# Side-chain changes in a minibinder for a SnoaL-like polyketide cyclase

The target was a SnoaL-like polyketide cyclase from Actinomycetes.

Target sequence: MTLVVDPETFSREWFAAWNAHDIEAVLAADALTRNPDLRFEPVGTYVGARALVLNYRNHKGGLVNEVLIFDGDHIVEGHGTYL

Starting binder sequence: GDEEIEEIVEEANEELREIIEKAAKRGIDIEPLRPYEATHIGGNLIIGAVVRITKGGRTRIFSMHIVVPDDASPEEIEDKLEQVRDYLEFVAAQ

The predicted pose of the binder on its target:
């Protein structure tokens, strides 16, 4: 039950996907239409036994803590706190 | 007051239902395990929801909540809930 993803690589790719606005899903297109300048700025990445905690600042300057829980290399839970 | 918070939560849940319907048209099943609810804890107002998202045979659970002071303005509360909506739409697409 040890975290198998490389935390820094995962974090970098996660935020790069958000920040590139190069996603195929229709649902995410609506969010990008509302927020054409959507960019997330990472503040920190923290590692637990099966978890990554992504601390970042969103496009409105809001601070977010997102806990991602993994089974192997797949996310099975996400828990977001918007401060 | 409490009536304003209840109205904001009702609107957030209506928006959640709209996202669920939109996702279903794309083969994404979003089930609200707990719709948006407001709770007062220790001088803060917490509004959050828990959803189960199934896409391509894979299931993930997401909880999302805002934390604001009990005296936060309706505008501040609505702004943060909009951020949560944007997140939900993005992760559902993943």

All structures and binding outcomes described here were predicted by computation, and none was measured.

## Helix 2 and strand 4 of the binder

The first mutant carried D79→E in helix 2. The starting design had no reliable placement on the target, so D79 had no assignable partners. The mutant was predicted to engage the target about as strongly as its parent sequence did. It too could not be placed, suggesting that a longer acidic side chain offered no new anchor, and the change was dropped.

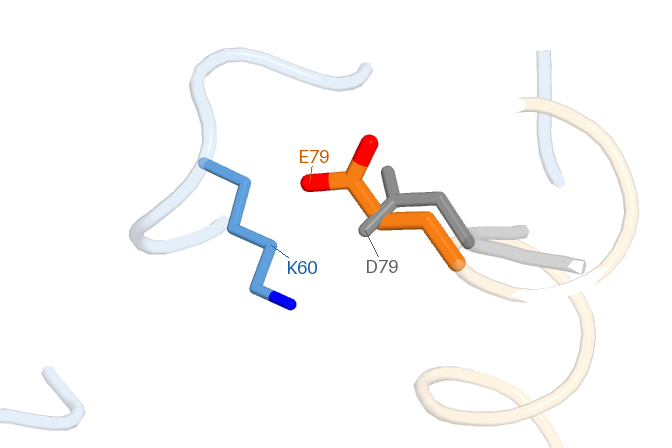
D79→E near target K60, with the old side chain in gray, the new one in orange and the target in blue. Only one of the repeated predictions is pictured each time, with dashes for its possible hydrogen bonds; the description keeps to bonds found in a majority of the models.

The next mutant combined R60→F in strand 4 with Y87→F in helix 2, where neither original residue had known contacts. Versus the parent sequence, it was probably an equally good binder. Removing a charge and a hydroxyl left the binding mode unresolved, and neither change was kept.

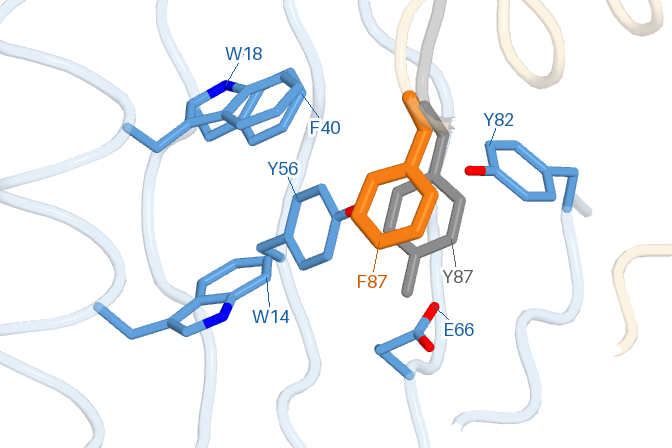
Y87→F with target W14, W18, F40, Y56, E66 and Y82.

I66→M in strand 4 was then paired with Y87→R, again replacing residues without defined partners. The pair was expected to leave the stability of the complex essentially unchanged, and it was not adopted. The model nevertheless showed contacts. Binder M66 grazed target Y82, while binder R87 lay against target W18 and Y82, formed a salt bridge with E66 and hydrogen-bonded to the G78 backbone. Why these brought no gain was unclear.

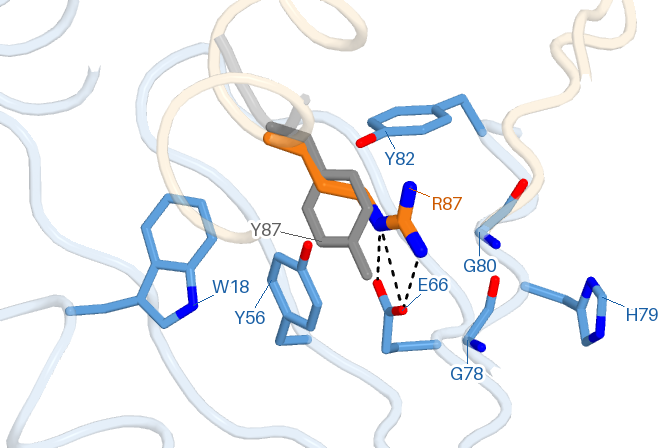
Y87→R among target residues including W18, E66, G78 and Y82.

D79→F exchanged the aspartate, still without assigned contacts, for an aromatic ring. Modelled binding after this change was on par with that of the parent sequence, which was retained. No dependable complex emerged, so a hydrophobic residue here seemed no more able to anchor the binder than glutamate had been.

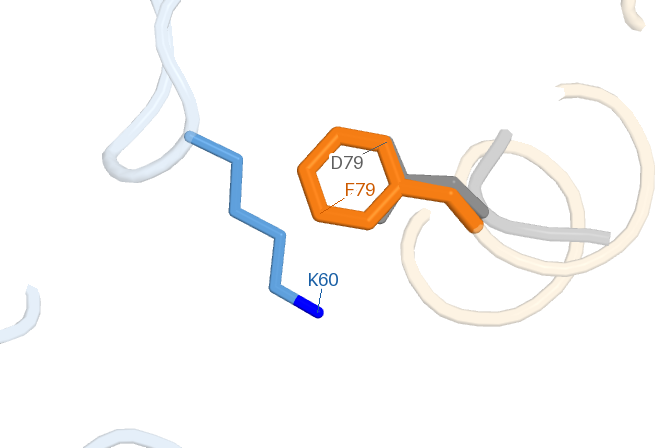
D79→F beside target K60.

R58→A truncated a strand 4 arginine whose partners were likewise unknown. The mutant's affinity probably stayed level with that of the parent sequence. Its position on the target remained uncertain, leaving no contacts to interpret, and the arginine was kept.

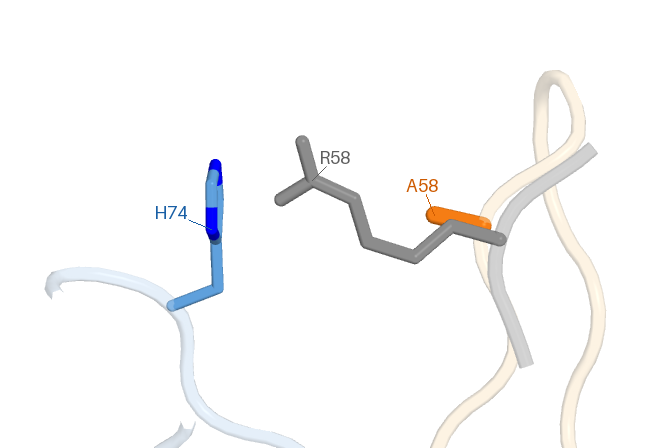
R58→A beside target H74.

R58→V was next combined with I66→M, at two strand positions with no established contacts in the parent sequence. Together they left predicted affinity about as it was. Valine generally suits β-strands, but this mutant also lacked a settled binding mode and was set aside.

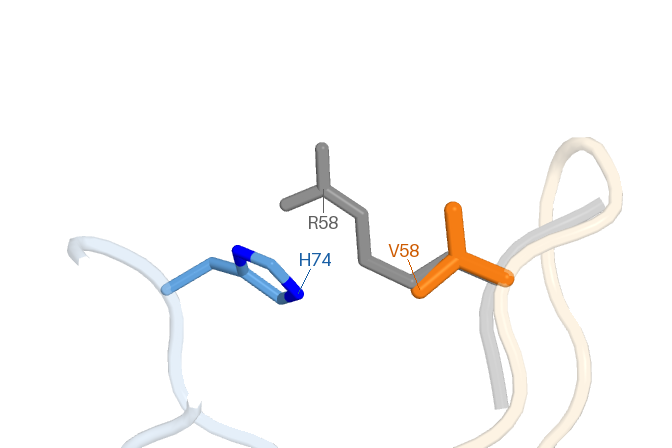
R58→V beside target H74.

## The binder's helices and the target's aromatic residues

K22→I in helix 1 was introduced together with Y87→R, neither old residue having assignable partners. The mutant was predicted to engage the target more strongly than the parent sequence did, and it became the new parent. Binder I22 rested on target L27, while binder R87 formed a salt bridge with target E66, hydrogen-bonded to the G78 backbone and lay against Y82. A hydrophobic contact from one helix may have complemented polar anchoring from the other. Y87→R had brought no gain alongside I66→M, but K22→I was never tested alone, so the credit belonged to the pair.

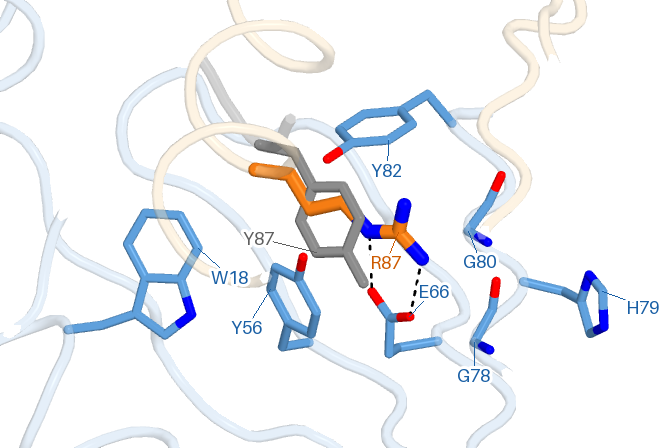
Y87→R in the mutant also carrying K22→I, with target residues including W18, E66, G78 and Y82.

F90→L altered a helix 2 residue that contacted target W14, A17 and W18. Versus the parent sequence, this mutant was probably an equally good binder, and it was not carried forward. The leucine touched target W18, A28, L38 and F40. Elsewhere, binder E82 and Q83 gained contacts with target K60, but the losses included binder R87's hydrogen bond to target G78 and binder V91's contact with target W14. These shifts plausibly cancelled out.

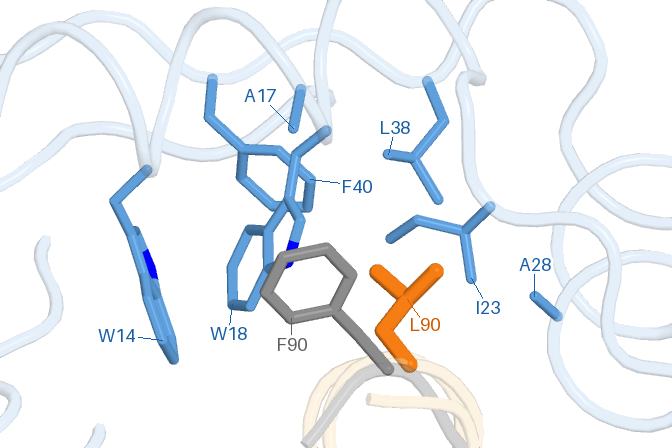
F90→L among target residues including W14, A17, W18, A28, L38 and F40.

## The strand pairing and flanking polar contacts

I61→E and I66→E placed acids in strand 4, where I61 made backbone hydrogen bonds with target V76 and G78, and I66 lay against target Y82. The changes were expected to weaken the complex greatly and were rejected. The binder could no longer be placed reliably. Charges at these hydrophobic positions may have disturbed the strand or its fit against the target, although the two effects could not be separated.

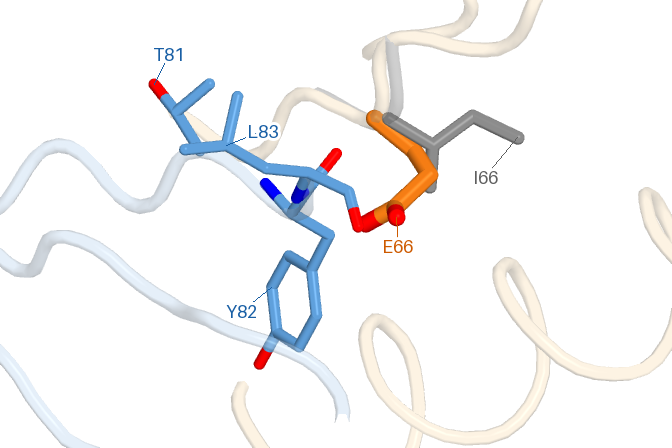
I66→E, with the mutant superimposed on the parent's pose, near target T81, Y82 and L83.

R26→L in helix 1 was combined with D79→Q. Binder R26 hydrogen-bonded to the backbone of target V26 and L27 and leaned on L27, while binder D79 formed a salt bridge with target K60. Computed binding after these changes was worse than that of the parent sequence, which was retained. The mutant had no well-defined placement. Leucine's side chain cannot form hydrogen bonds and glutamine carries no charge, so either change, or both, could have been responsible.

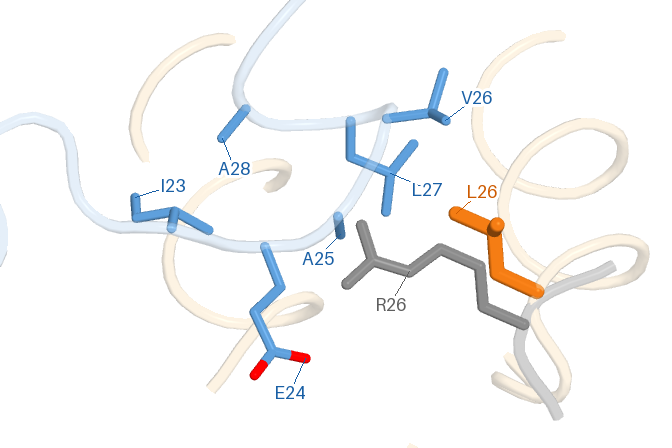
R26→L beside target residues I23 to A28.

S63→A removed a hydroxyl from strand 4. The serine paired through its backbone with target G78 and G80, and it both touched and hydrogen-bonded to target H79. The mutant's predicted affinity sank below that of the parent sequence, so serine stayed. No reliable complex remained. Because alanine can make the same backbone bonds, the likely cause was loss of the hydroxyl's interaction with the histidine.

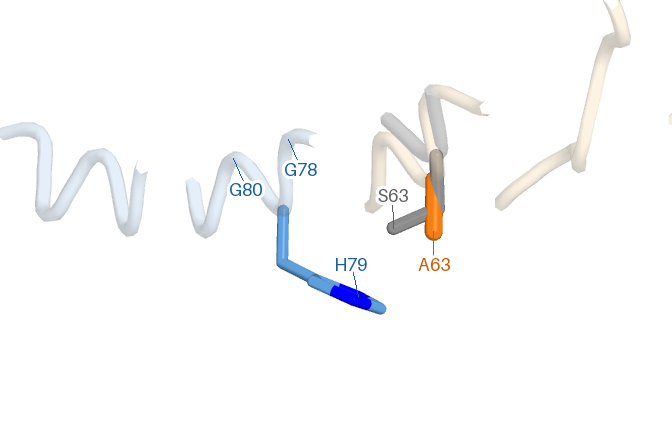
S63→A with target G78, H79 and G80.

## The face of helix 2

V84→A was tested together with F90→L. Binder V84 contacted target Y82, and binder F90 contacted target W14, A17 and W18. The pair improved predicted affinity, and both changes entered the parent sequence. Binder A84 still touched target Y82, while binder L90 sat against target W18 and F40. Binder E82 and Q83 reached target K60, and binder E89 met target D30. Since F90→L alone had been neutral on the same parent, V84→A made the difference, at least alongside the leucine. A smaller side chain may have let the helix settle more comfortably against the tyrosine.

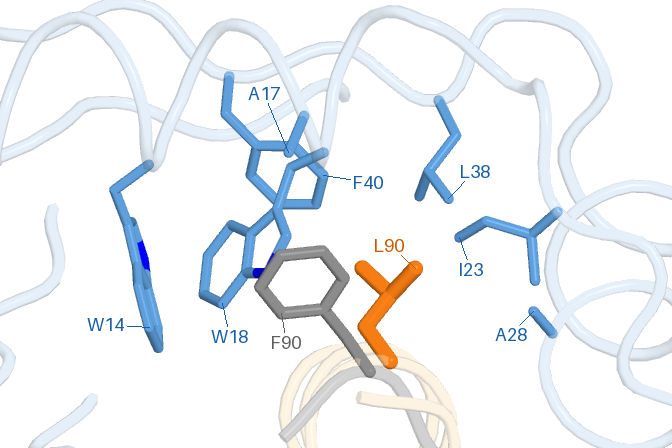
F90→L in the mutant also carrying V84→A, with target residues including W14, A17, W18 and F40.

R87→L replaced the arginine that formed a salt bridge with target E66 and a hydrogen bond to the G78 backbone. In the model, this mutant engaged the target about as strongly as the parent sequence did, and arginine was retained. The leucine nestled against target W18 and Y82, and binder M64 and K80 also gained contact with that tyrosine, while binder E82 lost its bonds to target N35 and K60. Added nonpolar packing apparently offset the lost polar interactions.

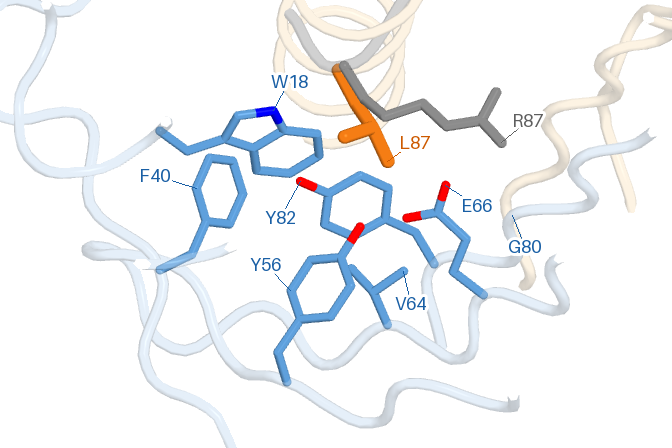
R87→L among target residues including W18, F40, E66 and Y82.

## The target segment from A25 to A28

R26→N shortened a helix 1 residue that, in the current parent sequence, simply rested on target V26. Versus that parent, the mutant was probably the stronger binder, and the change was kept. The asparagine preserved the contact, while binder R87 gained packing with target W18 and binder L90 with target A28. The local contacts did not explain the gain, though a compact polar residue may have allowed a small adjustment of the whole binder. The result also suggested that the earlier R26→L, D79→Q outcome did not reflect a strict need for arginine.

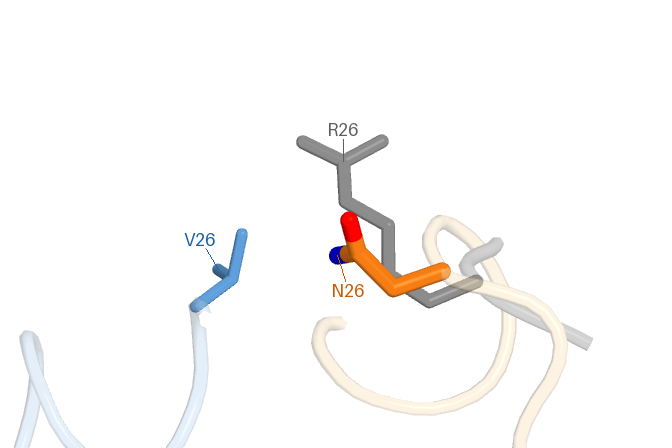
R26→N beside target V26.

A93→S added a hydroxyl near the end of helix 2, where alanine only brushed target A25, L27 and A28. The change was expected to strengthen the complex and joined the parent sequence. The serine hydrogen-bonded to the backbone of target A28, probably turning a marginal contact into a specific one with little added bulk.

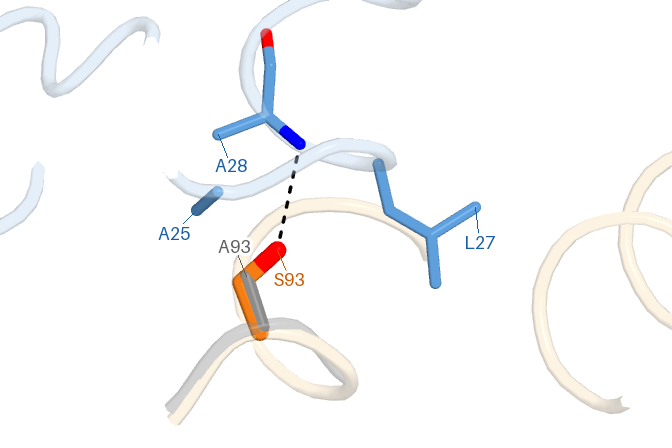
A93→S with target A25, L27 and A28.

## The surface around target K60 and Y82

H65→T in strand 4 was combined with Q83→D in helix 2. Binder H65 paired through its backbone with target G80 and Y82, while binder Q83 hydrogen-bonded to target N58 and touched K60 and Y82. Predicted binding after these changes was better than that of the parent sequence, and both were adopted. Binder T65 maintained the pairing and added contact with target T81. Binder D83 kept the target N58 and Y82 contacts and formed a salt bridge with K60. Nearby, binder V67 met target L83, and binder K80 met target Y82. A strand-favoring threonine and an acid facing a lysine were both plausible contributors, but neither was tested alone.

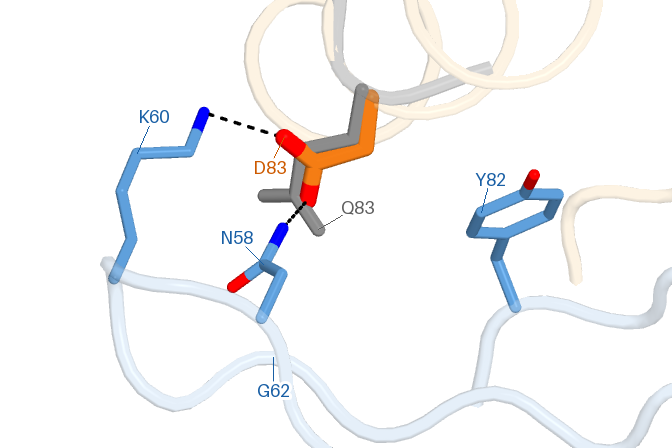
Q83→D with target N58, K60, G62 and Y82.

## The interface as a whole

The best design carried K22→I, R26→N, H65→T, Q83→D, V84→A, Y87→R, F90→L and A93→S. It was predicted to bind far better than the starting design, with a confidently modelled interface.

Final binder sequence: GDEEIEEIVEEANEELREIIEIAAKNGIDIEPLRPYEATHIGGNLIIGAVVRITKGGRTRIFSMTIVVPDDASPEEIEDKLEDARDRLELVASQ

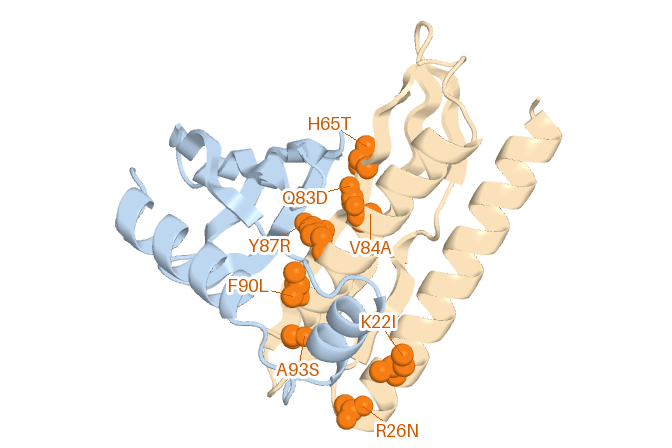
The final complex, with the target in pale blue, the binder in pale orange and side chains that differ from the start as orange spheres.

The predictions favored a binder that paired a strand with target V76 to Y82 and laid a helix alongside it. Binder positions 61, 63, 65 and 67 supplied the backbone hydrogen bonds, with serine at 63 bonding to target H79 and threonine at 65 resting on target T81.

On helix 2, the favored design presented acids at 79, 82 and 83 to target K60, and at 86 and 89 to target R34. It combined a small residue at 84, against target Y82, with leucine at 90 and valine at 91 against the patch formed by target W14, W18 and F40. Binder position 87 accepted either arginine, which reached target E66, or leucine, which packed against aromatic rings. Target V26, L27 and A28 were met by binder asparagine 26, isoleucine 22 and serine 93, respectively.

The predictions argued against placing acids at binder positions 61 and 66 together, removing the hydroxyl at 63, and combining leucine at 26 with glutamine at 79.